Designing a minibinder against peptide deformylase

The surface this binder covers on peptide deformylase centers on a cleft lined by short strands, loops and a helix. Around it lie hydrophobic patches, many acidic side chains and a helical stretch near the target's C-terminus.

The target sequence is: MAIRNIRTDEDEILRKKSRKVDAINERILTLLDDMAETMYYSKGVGLAAPQVGVLRRVVVIDVGEGLIELINPEIVKKEGEQKDIEGCLSLPGVIGEVIRPEHVVVSALNRNGEEITLEGEGLLARAFCHEIDHLDGVLFSDKAIRFIDVEEIRKNAKGGEKEPEEVEELEELEESYEKDE

The starting binder, with three helices and 66 residues, is: MTMESVVLLQQRNGSLEEQKEKLKEMRAYMKELRRAGDPRLFGFIRSMRKMYYELYRIIKAAEENQ

Folding the sequences together gives this model.
Amino acid sequence: MAIRNIRTDEDEILRKKSRKVDAINERILTLLDDMAETMYYSKGVGLAAPQVGVLRRVVVIDVGEGLIELINPEIVKKEGEQKDIEGCLSLPGVIGEVIRPEHVVVSALNRNGEEITLEGEGLLARAFCHEIDHLDGVLFSDKAIRFIDVEEIRKNAKGGEKEPEEVEELEELEESYEKDE
Amino acid sequence: MTMESVVLLQQRNGSLEEQKEKLKEMRAYMKELRRAGDPRLFGFIRSMRKMYYELYRIIKAAEENQ
């Protein structure tokens, strides 16, 4: 596993169409592993292969429900509508509102070449749409209906936060919250 | 997509009950990742803990204003 460089901003590769994976070989399996590691390292909940300089139709996603690996994904059903915030590892500092389907069904191959069908709702549906758009050279900024100043949101959300002993303080807060509930 | 945008979404949106449920989900997931013991996840877990703390403080401030 290795961290790969994330392509950003005006990099032309972000605008290119990715090709289907014809054979799942060691290069594709290594790409999946590297993409997942790169996504986690970079604090992402989704990553598409063009973002790491590879024009193959490969996506990884983890919105907090476990790692999803998609080869040749296609959205085969879309229902409903939601409007909410997106950001992209390839567009640092950019946050915007995007309208997406509320519910989607995705068809893909897993790492073993087996056909899989996944349903997504809410955040997961949004992540599916966002990452699959990358495979066609589409950025969320193309679809944003308005852009949001991230620094103003972060400034308003900050409290008088101290740097705690990270493990002990965070665990105590989690335990305190559970007792209150 | 970025974890940052997900956390900002939770800070802006949702009822107090929805925000509390998200905290429980984040905590459960962080426990799962810690159990895996993979040192490559340390940075991600640290970032999740920081974002968990931010959301926790927002919820507590909201409860105090009720």
């Amino acid at each position: 596993m290795a961290i790969r460089n994330i392509r950003t901003d005006e990099d032309e590769i972000l605008r290119k169409k990715s090709r289907k994976v014809d054979a799942i070989n060691e290069r594709i399996l290594t790409l999946l592993d590297d993409m997942a590691e790169t996504m986690y390292y970079s604090k992402g909940v989704g990553l598409a292969a063009p973002q790491v300089g590879v024009l193959r139709r490969v996506v990884v996603i983890d919105v907090g429900e476990g790692l999803i690996e998609l080869i040749n994904p296609e959205i085969v059903k879309k229902e409903g509508e939601q409007k909410d915030i997106e950001g992209c590892l390839s567009l640092p500092g950019v946050i915007g509102e995007v309208i997406r389907p509320e519910h989607v069904v995705v068809s893909a191959l897993n790492r073993n070449g087996e056909e899989i069908t996944l349903e997504g709702e809410g955040l997961l549906a949004r992540a599916f749409c966002h990452e699959i758009d990358h495979l066609d050279g589409v950025l969320f900024s193309d679809k944003a209906i308005r852009f949001i100043d991230v620094e103003e949101i972060r400034k308003n959300a900050k409290g008088g936060e101290k740097e705690p002993e990270e493990v002990e303080e965070l665990e105590e807060l989690e335990e305190s919250y559970e007792k209150d509930e | 997509m970025t974890m940052e945008s997900v956390v900002l979404l939770q800070q802006r949106n949702g009822s107090l009950e929805e925000q509390k449920e998200k905290l429980k989900e984040m905590r459960a997931y962080m426990k799962e990742l810690r159990r895996a013991g993979d040192p490559r996840l340390f940075g991600f877990i640290r970032s999740m803990r920081k974002m968990y703390y931010e959301l926790y403080r927002i919820i507590k401030a909201a409860e105090e204003n009720q």

All structures and binding outcomes here are computed predictions, not laboratory measurements.

The binder's N-terminus reaches into the cleft, where M1 and T2 form backbone hydrogen bonds with target V45, G46 and G87. Helix 1 runs past target D84 to E86, while helices 2 and 3 meet the regions around target Y40 and Y177. Each variant is made from the running best, initially the starting design. Residues belong to the binder unless marked as the target's.

The first variant, L41Y with S47I, is predicted to hurt binding. In helix 3, L41 rests on target Y40 and S47 on target K43. Both replacements are bulkier and may crowd this face, but the variant cannot be placed reliably on the target.

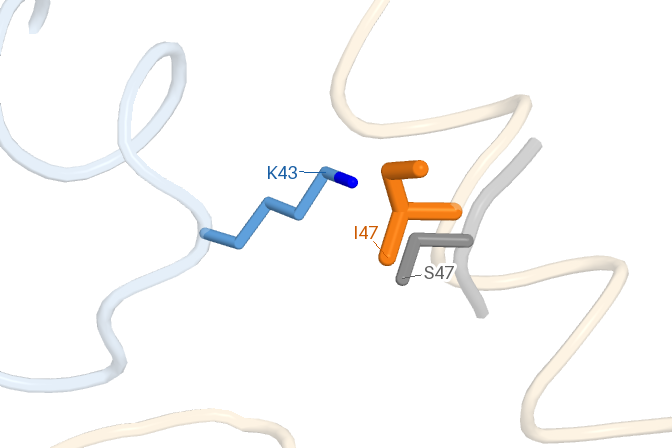
S47I beside target K43, with the old side chain in gray, the new one in orange and target residues in blue. Throughout, dashed lines are the polar contacts of just the one model drawn; the text counts only contacts that most of the models share.

For K20A with G43D, the modelled outcome is a loss. K20 in helix 2 lies against target Y177 and hydrogen-bonds to it, while G43 in helix 3 only grazes target K43. Alanine offers less packing surface than lysine, though without a dependable pose the cause stays open.

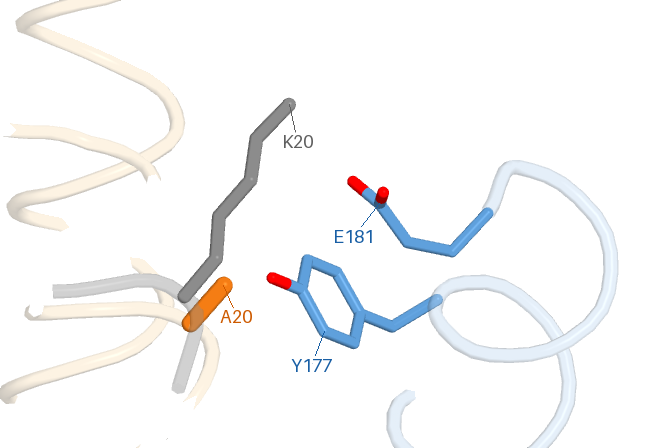
K20A laid onto the earlier design's pose, with target Y177 and E181.

With L9R and F44Y, predicted engagement is comparable to the running best. In helix 1, arginine keeps leucine's contact with target D84 and adds a salt bridge. In helix 3, tyrosine keeps the contact with target Y40 but loses target K43. The changes bring no net benefit, so the starting design stays.

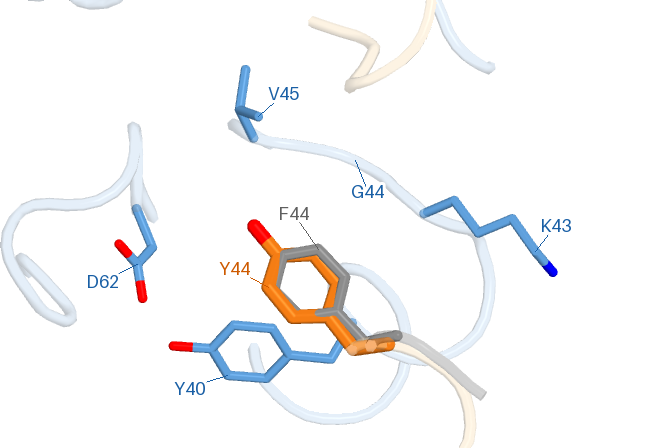
F44Y among target Y40, K43, G44, V45 and D62.

The variant T2D, E4K, Y56G loses predicted affinity. T2 fits against target G87 to L89, E4 pairs with target R154, and Y56 in helix 3 covers target L173 and Y177. No clear pose emerges. Lysine could repel that arginine, and glycine removes an entire aromatic ring.

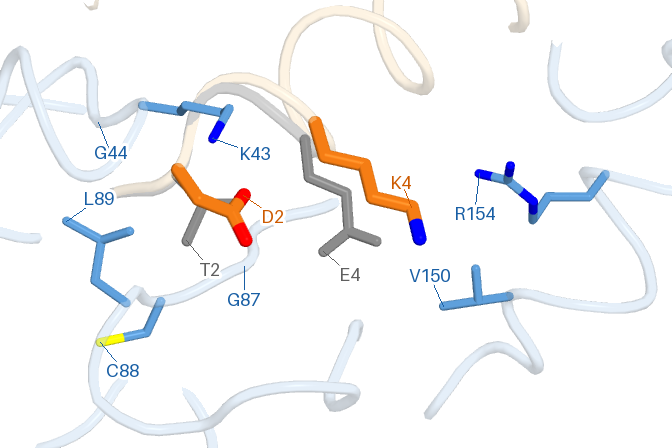
T2D and E4K with target G87, C88, L89 and R154.

Combining M1I, E4K and Y53A hurts computed binding and leaves the pose uncertain. M1 nestles among target V45, R126, A127 and H130, where branched isoleucine may fit less well. E4K again reverses the charge facing target R154, and Y53A removes a helix 3 ring that lay on target L170 and L173.

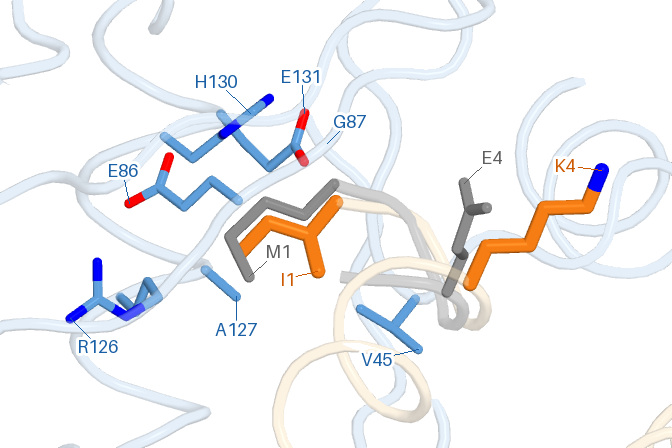
M1I and E4K, with target residues including V45, R126, H130 and E131.

The predicted result of R12L with K31R is a loss. R12 in helix 1 leans on target I85 and forms a salt bridge with target E97, while K31 in helix 2 has no lasting contact. Leucine cannot make that bridge, a plausible cost, although the new complex is unresolved.

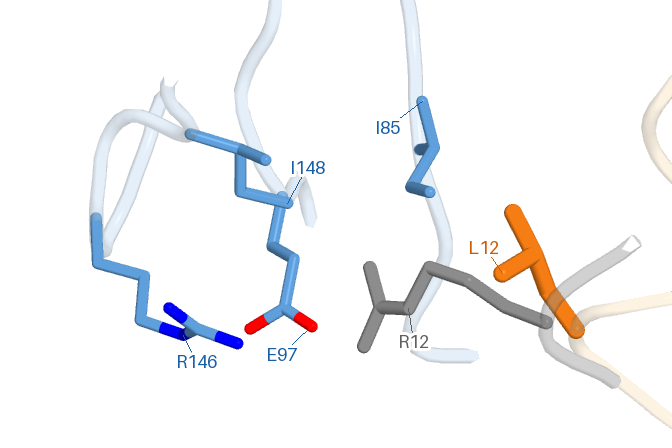
R12L laid onto the earlier design's pose, with target I85, E97, R146 and I148.

With R12E, R27A and Y52R, modelled engagement falls below the running best, and no reliable arrangement appears. R12E would set an acid against target E97. R27A removes helix 2's salt bridge to target E178, and Y52R replaces a helix 3 ring that touched target E174. Any of these could contribute.

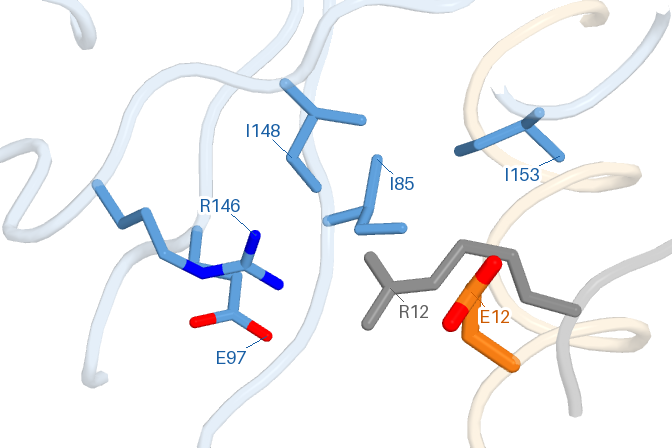
R12E with target I85, E97, R146, I148 and I153.

The variant L8Q, L9D, Y52E has lower predicted affinity. L8 in helix 1 sits on hydrophobic target I95 and I153, an unlikely home for polar glutamine. L9 and Y52 touch target D84 and E174, respectively, so acids there risk repulsion. The pose is too uncertain to confirm either idea.

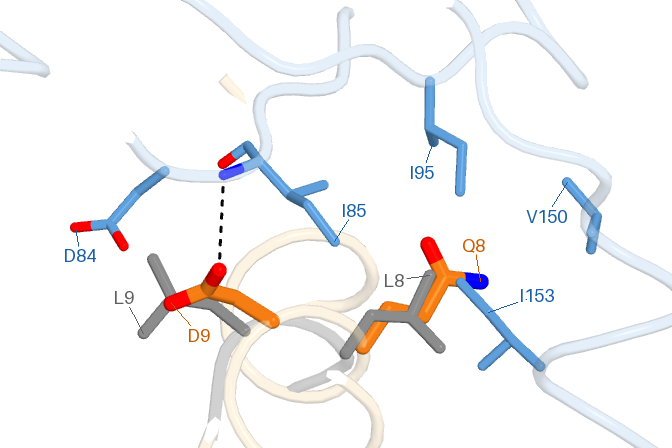
L8Q and L9D with target D84, I85, I95, V150 and I153.

Together, L9R, E32K and F44Y greatly help predicted binding, and this variant becomes the running best. R9 adds a salt bridge to target D84 and reaches target L123, despite the like charge of target R126 nearby. Y44, like the phenylalanine before it, touches target Y40 and K43.

Since L9R and F44Y made little difference as a pair, E32K is what tips the balance in this background. Position 32, in helix 2, holds no stable contact before or after, so contacts do not explain its effect. It may act through long-range attraction to the acidic target or through the binder's own fold.

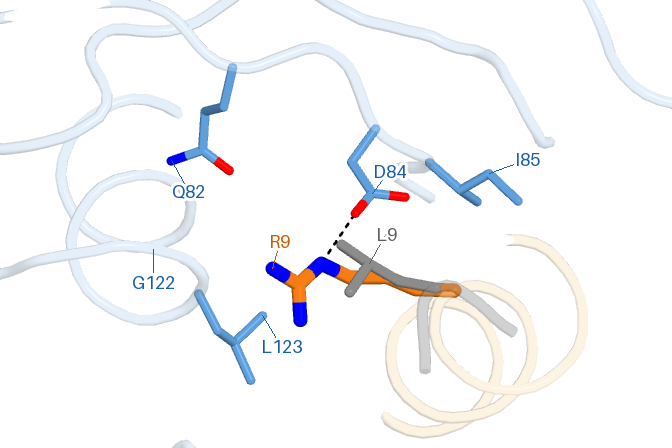
L9R with target Q82, D84, I85, G122 and L123.

The computed outcome of V7A with R34E is a large improvement, and both are carried forward in the new running best. Position 7 in helix 1 has no regular target partner either way. R34 in helix 2, which had come to rest on target L173 and Y177, loses those contacts as glutamate. Elsewhere, Y29 gains a hydrogen bond to the backbone of target G66, while L8, R12 and M30 shed some packing. These shifts do not readily explain the gain, and neither substitution can be credited alone.

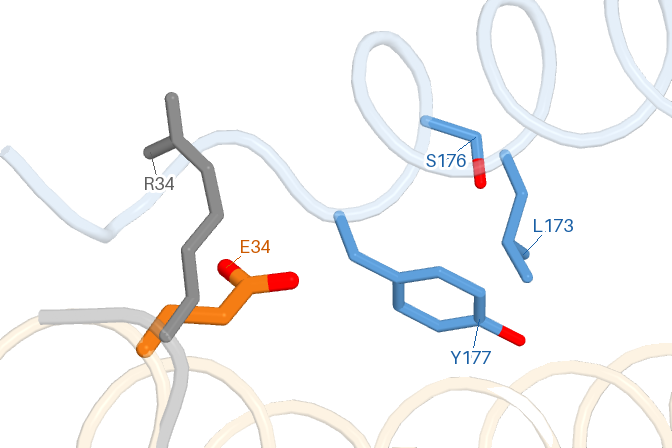
R34E with target L173, S176 and Y177.

With S5P, K31T and Y56R, predicted engagement drops far below the running best, with no trustworthy pose. S5 touches target E86 and hydrogen-bonds to the backbone of target G87. Proline lacks serine's hydroxyl and may distort helix 1. Y56R also puts a charge where a ring met target L173, while K31 had no regular contact to lose.

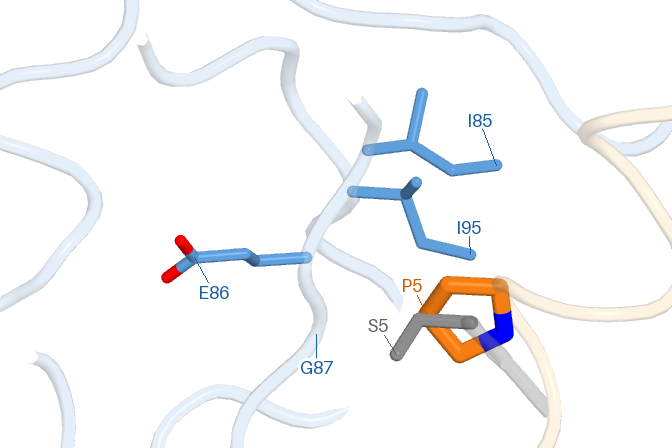
S5P with target I85, E86, G87 and I95.

The variant L8V, R40H loses modelled affinity. Valine keeps the contact with target I153 and adds target I85, but R9 and R12 both lose their hold on that isoleucine. Position 40 in helix 3 trades target M1 for target E37. Valine, shorter and less suited to helices than leucine, may change how helix 1 sits.

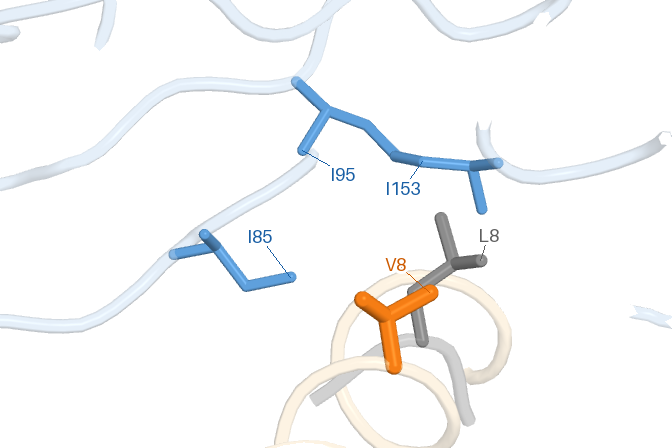
L8V with target I85, I95 and I153.

Making L41Y, R46A and I58K in helix 3 is predicted to hurt binding severely. Position 41 still rests on target Y40, position 46 has no persistent partner either way, and position 58 loses a faint brush with target K158. R9 slips off target I85, but these small changes leave the size of the loss unexplained.

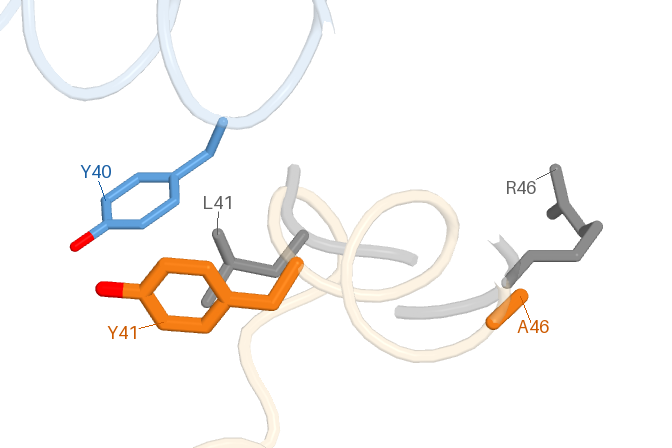
L41Y and R46A with target Y40.

For S5A, R12L and K31R, the predicted outcome is a large loss. A5 stays against target E86 without the hydrogen bond to target G87. L12 moves from target I85 to I153 and gives up the salt bridge to target E97, while R31 merely skims target E174. Losing both polar links probably loosens helix 1.

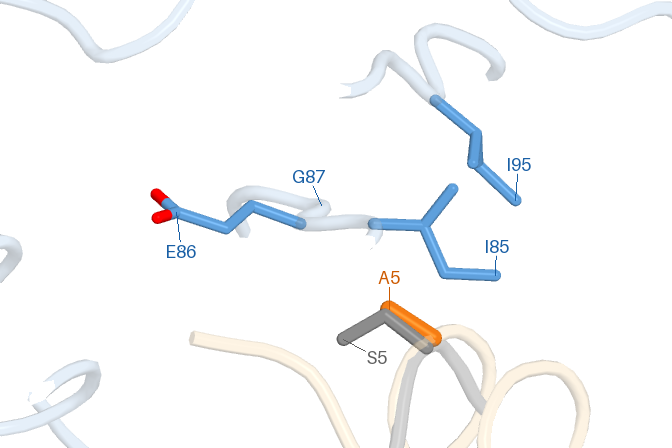
S5A with target I85, E86, G87 and I95.

With Q10Y and K24R, computed engagement is much weaker than in the running best. Position 10 in helix 1 makes no sustained contact in either form. K24 in helix 2 lies against target Y177, which arginine hardly reaches. R9 and Y44 lose some packing while L8 and Y52 gain some, so the contacts give only a partial explanation.

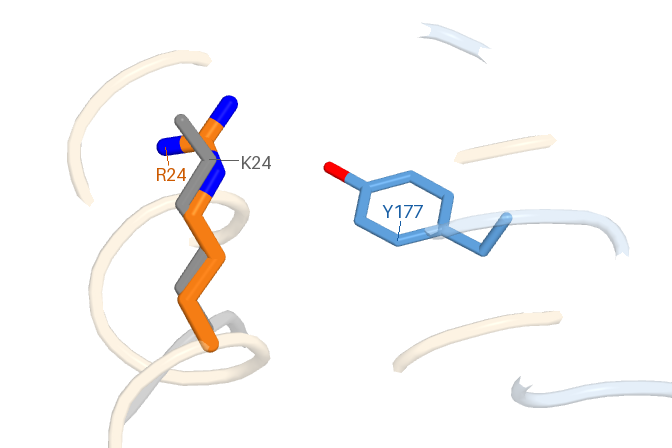
K24R beside target Y177.

The variant S5A, M30I, L41Y shows a steep fall in predicted affinity, and its placement is unclear. S5A removes the hydroxyl that can bond to target G87, and L41Y enlarges the side chain against target Y40. M30 in helix 2 has no firm target contact, so any effect there may involve the binder's fold.

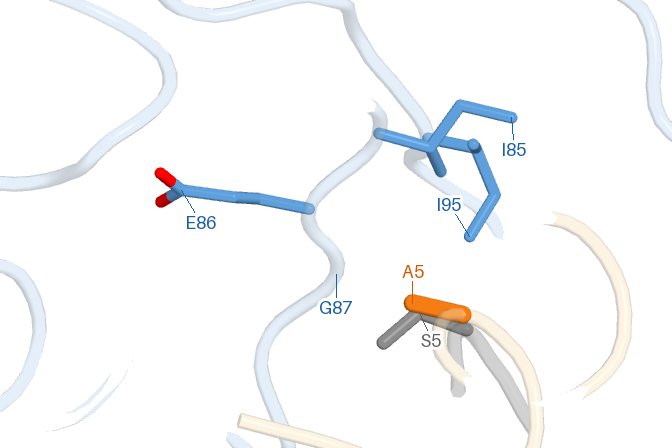
S5A and the nearby target residues I85, E86, G87 and I95.

Pairing S5A with E18Q hurts modelled binding. Position 18 in helix 2 has no consistent contact before or after. A5 still touches target E86, but its hydrogen bond to target G87 disappears, as does T2's, and M1 loses target A127. This suggests that serine helps seat the N-terminus, though S5A is not tested alone.

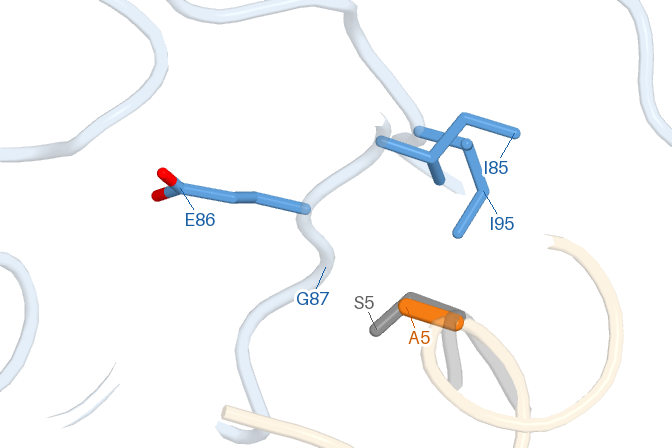
S5A shown alongside target I85, E86, G87 and I95.

The expected outcome of Q11L, R12L and L41Y is a large loss. Position 11 in helix 1 remains without a regular partner. L12 touches target I85 and I153 but forfeits the bridge to target E97. Y41 keeps target Y40 and adds hydrogen bonds to target D62 and G66, while Y29 loses contacts with those same two residues. The new bonds may simply displace existing interactions.

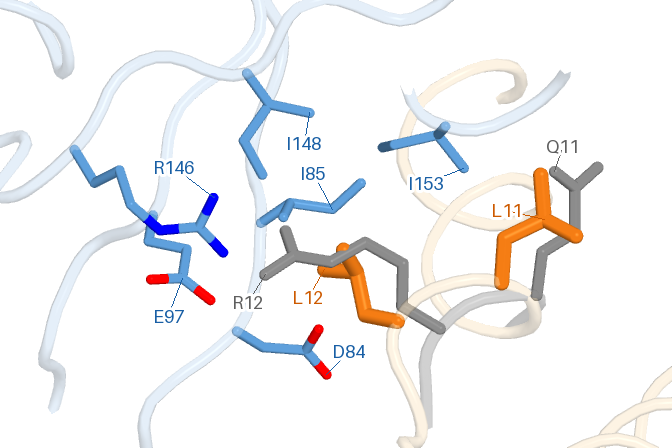
R12L and Q11L with target D84, I85, E97 and I153.

The best design overall carries V7A, L9R, E32K, R34E and F44Y. It is predicted to bind far better than the start, with a confidently modelled interface.

Its sequence is: MTMESVALRQQRNGSLEEQKEKLKEMRAYMKKLERAGDPRLFGYIRSMRKMYYELYRIIKAAEENQ

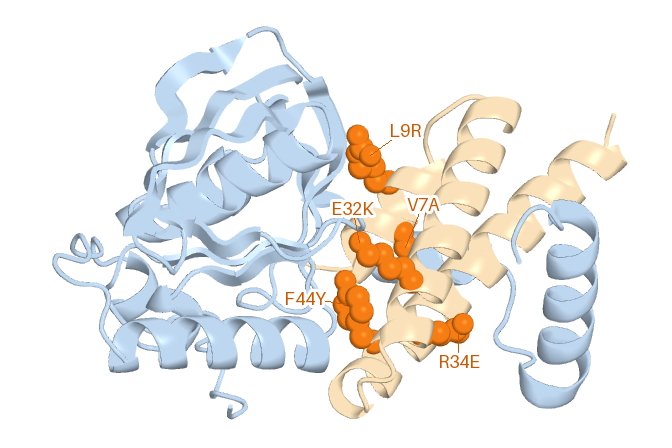
The final complex, with the target in pale blue, the binder in pale orange and side chains that differ from the start as orange spheres.

The predictions favor a binder that holds its N-terminus in the cleft, with a flexible, hydrophobic methionine first and backbone hydrogen bonds from M1, T2 and M3. Along helix 1, they favor a small hydroxyl at position 5 for target G87 and hydrophobic side chains at 6 and 8. Complementary charges complete that face: E4 for target R154, R9 for target D84 and R12 for target E97.

Farther out, the favored design sets Y29 against target D62 and G66, L41 and Y44 against target Y40, and Y52 and Y56 against target L173. K24 lies on target Y177, and R27 pairs with target E178. Positions without direct contacts matter too, as E32K and the V7A, R34E pair show.

The predictions disfavor variants that remove the serine at 5 or the arginine at 12, reverse the charge at 4, replace the leucine at 8 with valine or glutamine, or put tyrosine at 41. Each of those substitutions comes bundled with others, so they are recurring warning signs whose individual costs remain uncertain.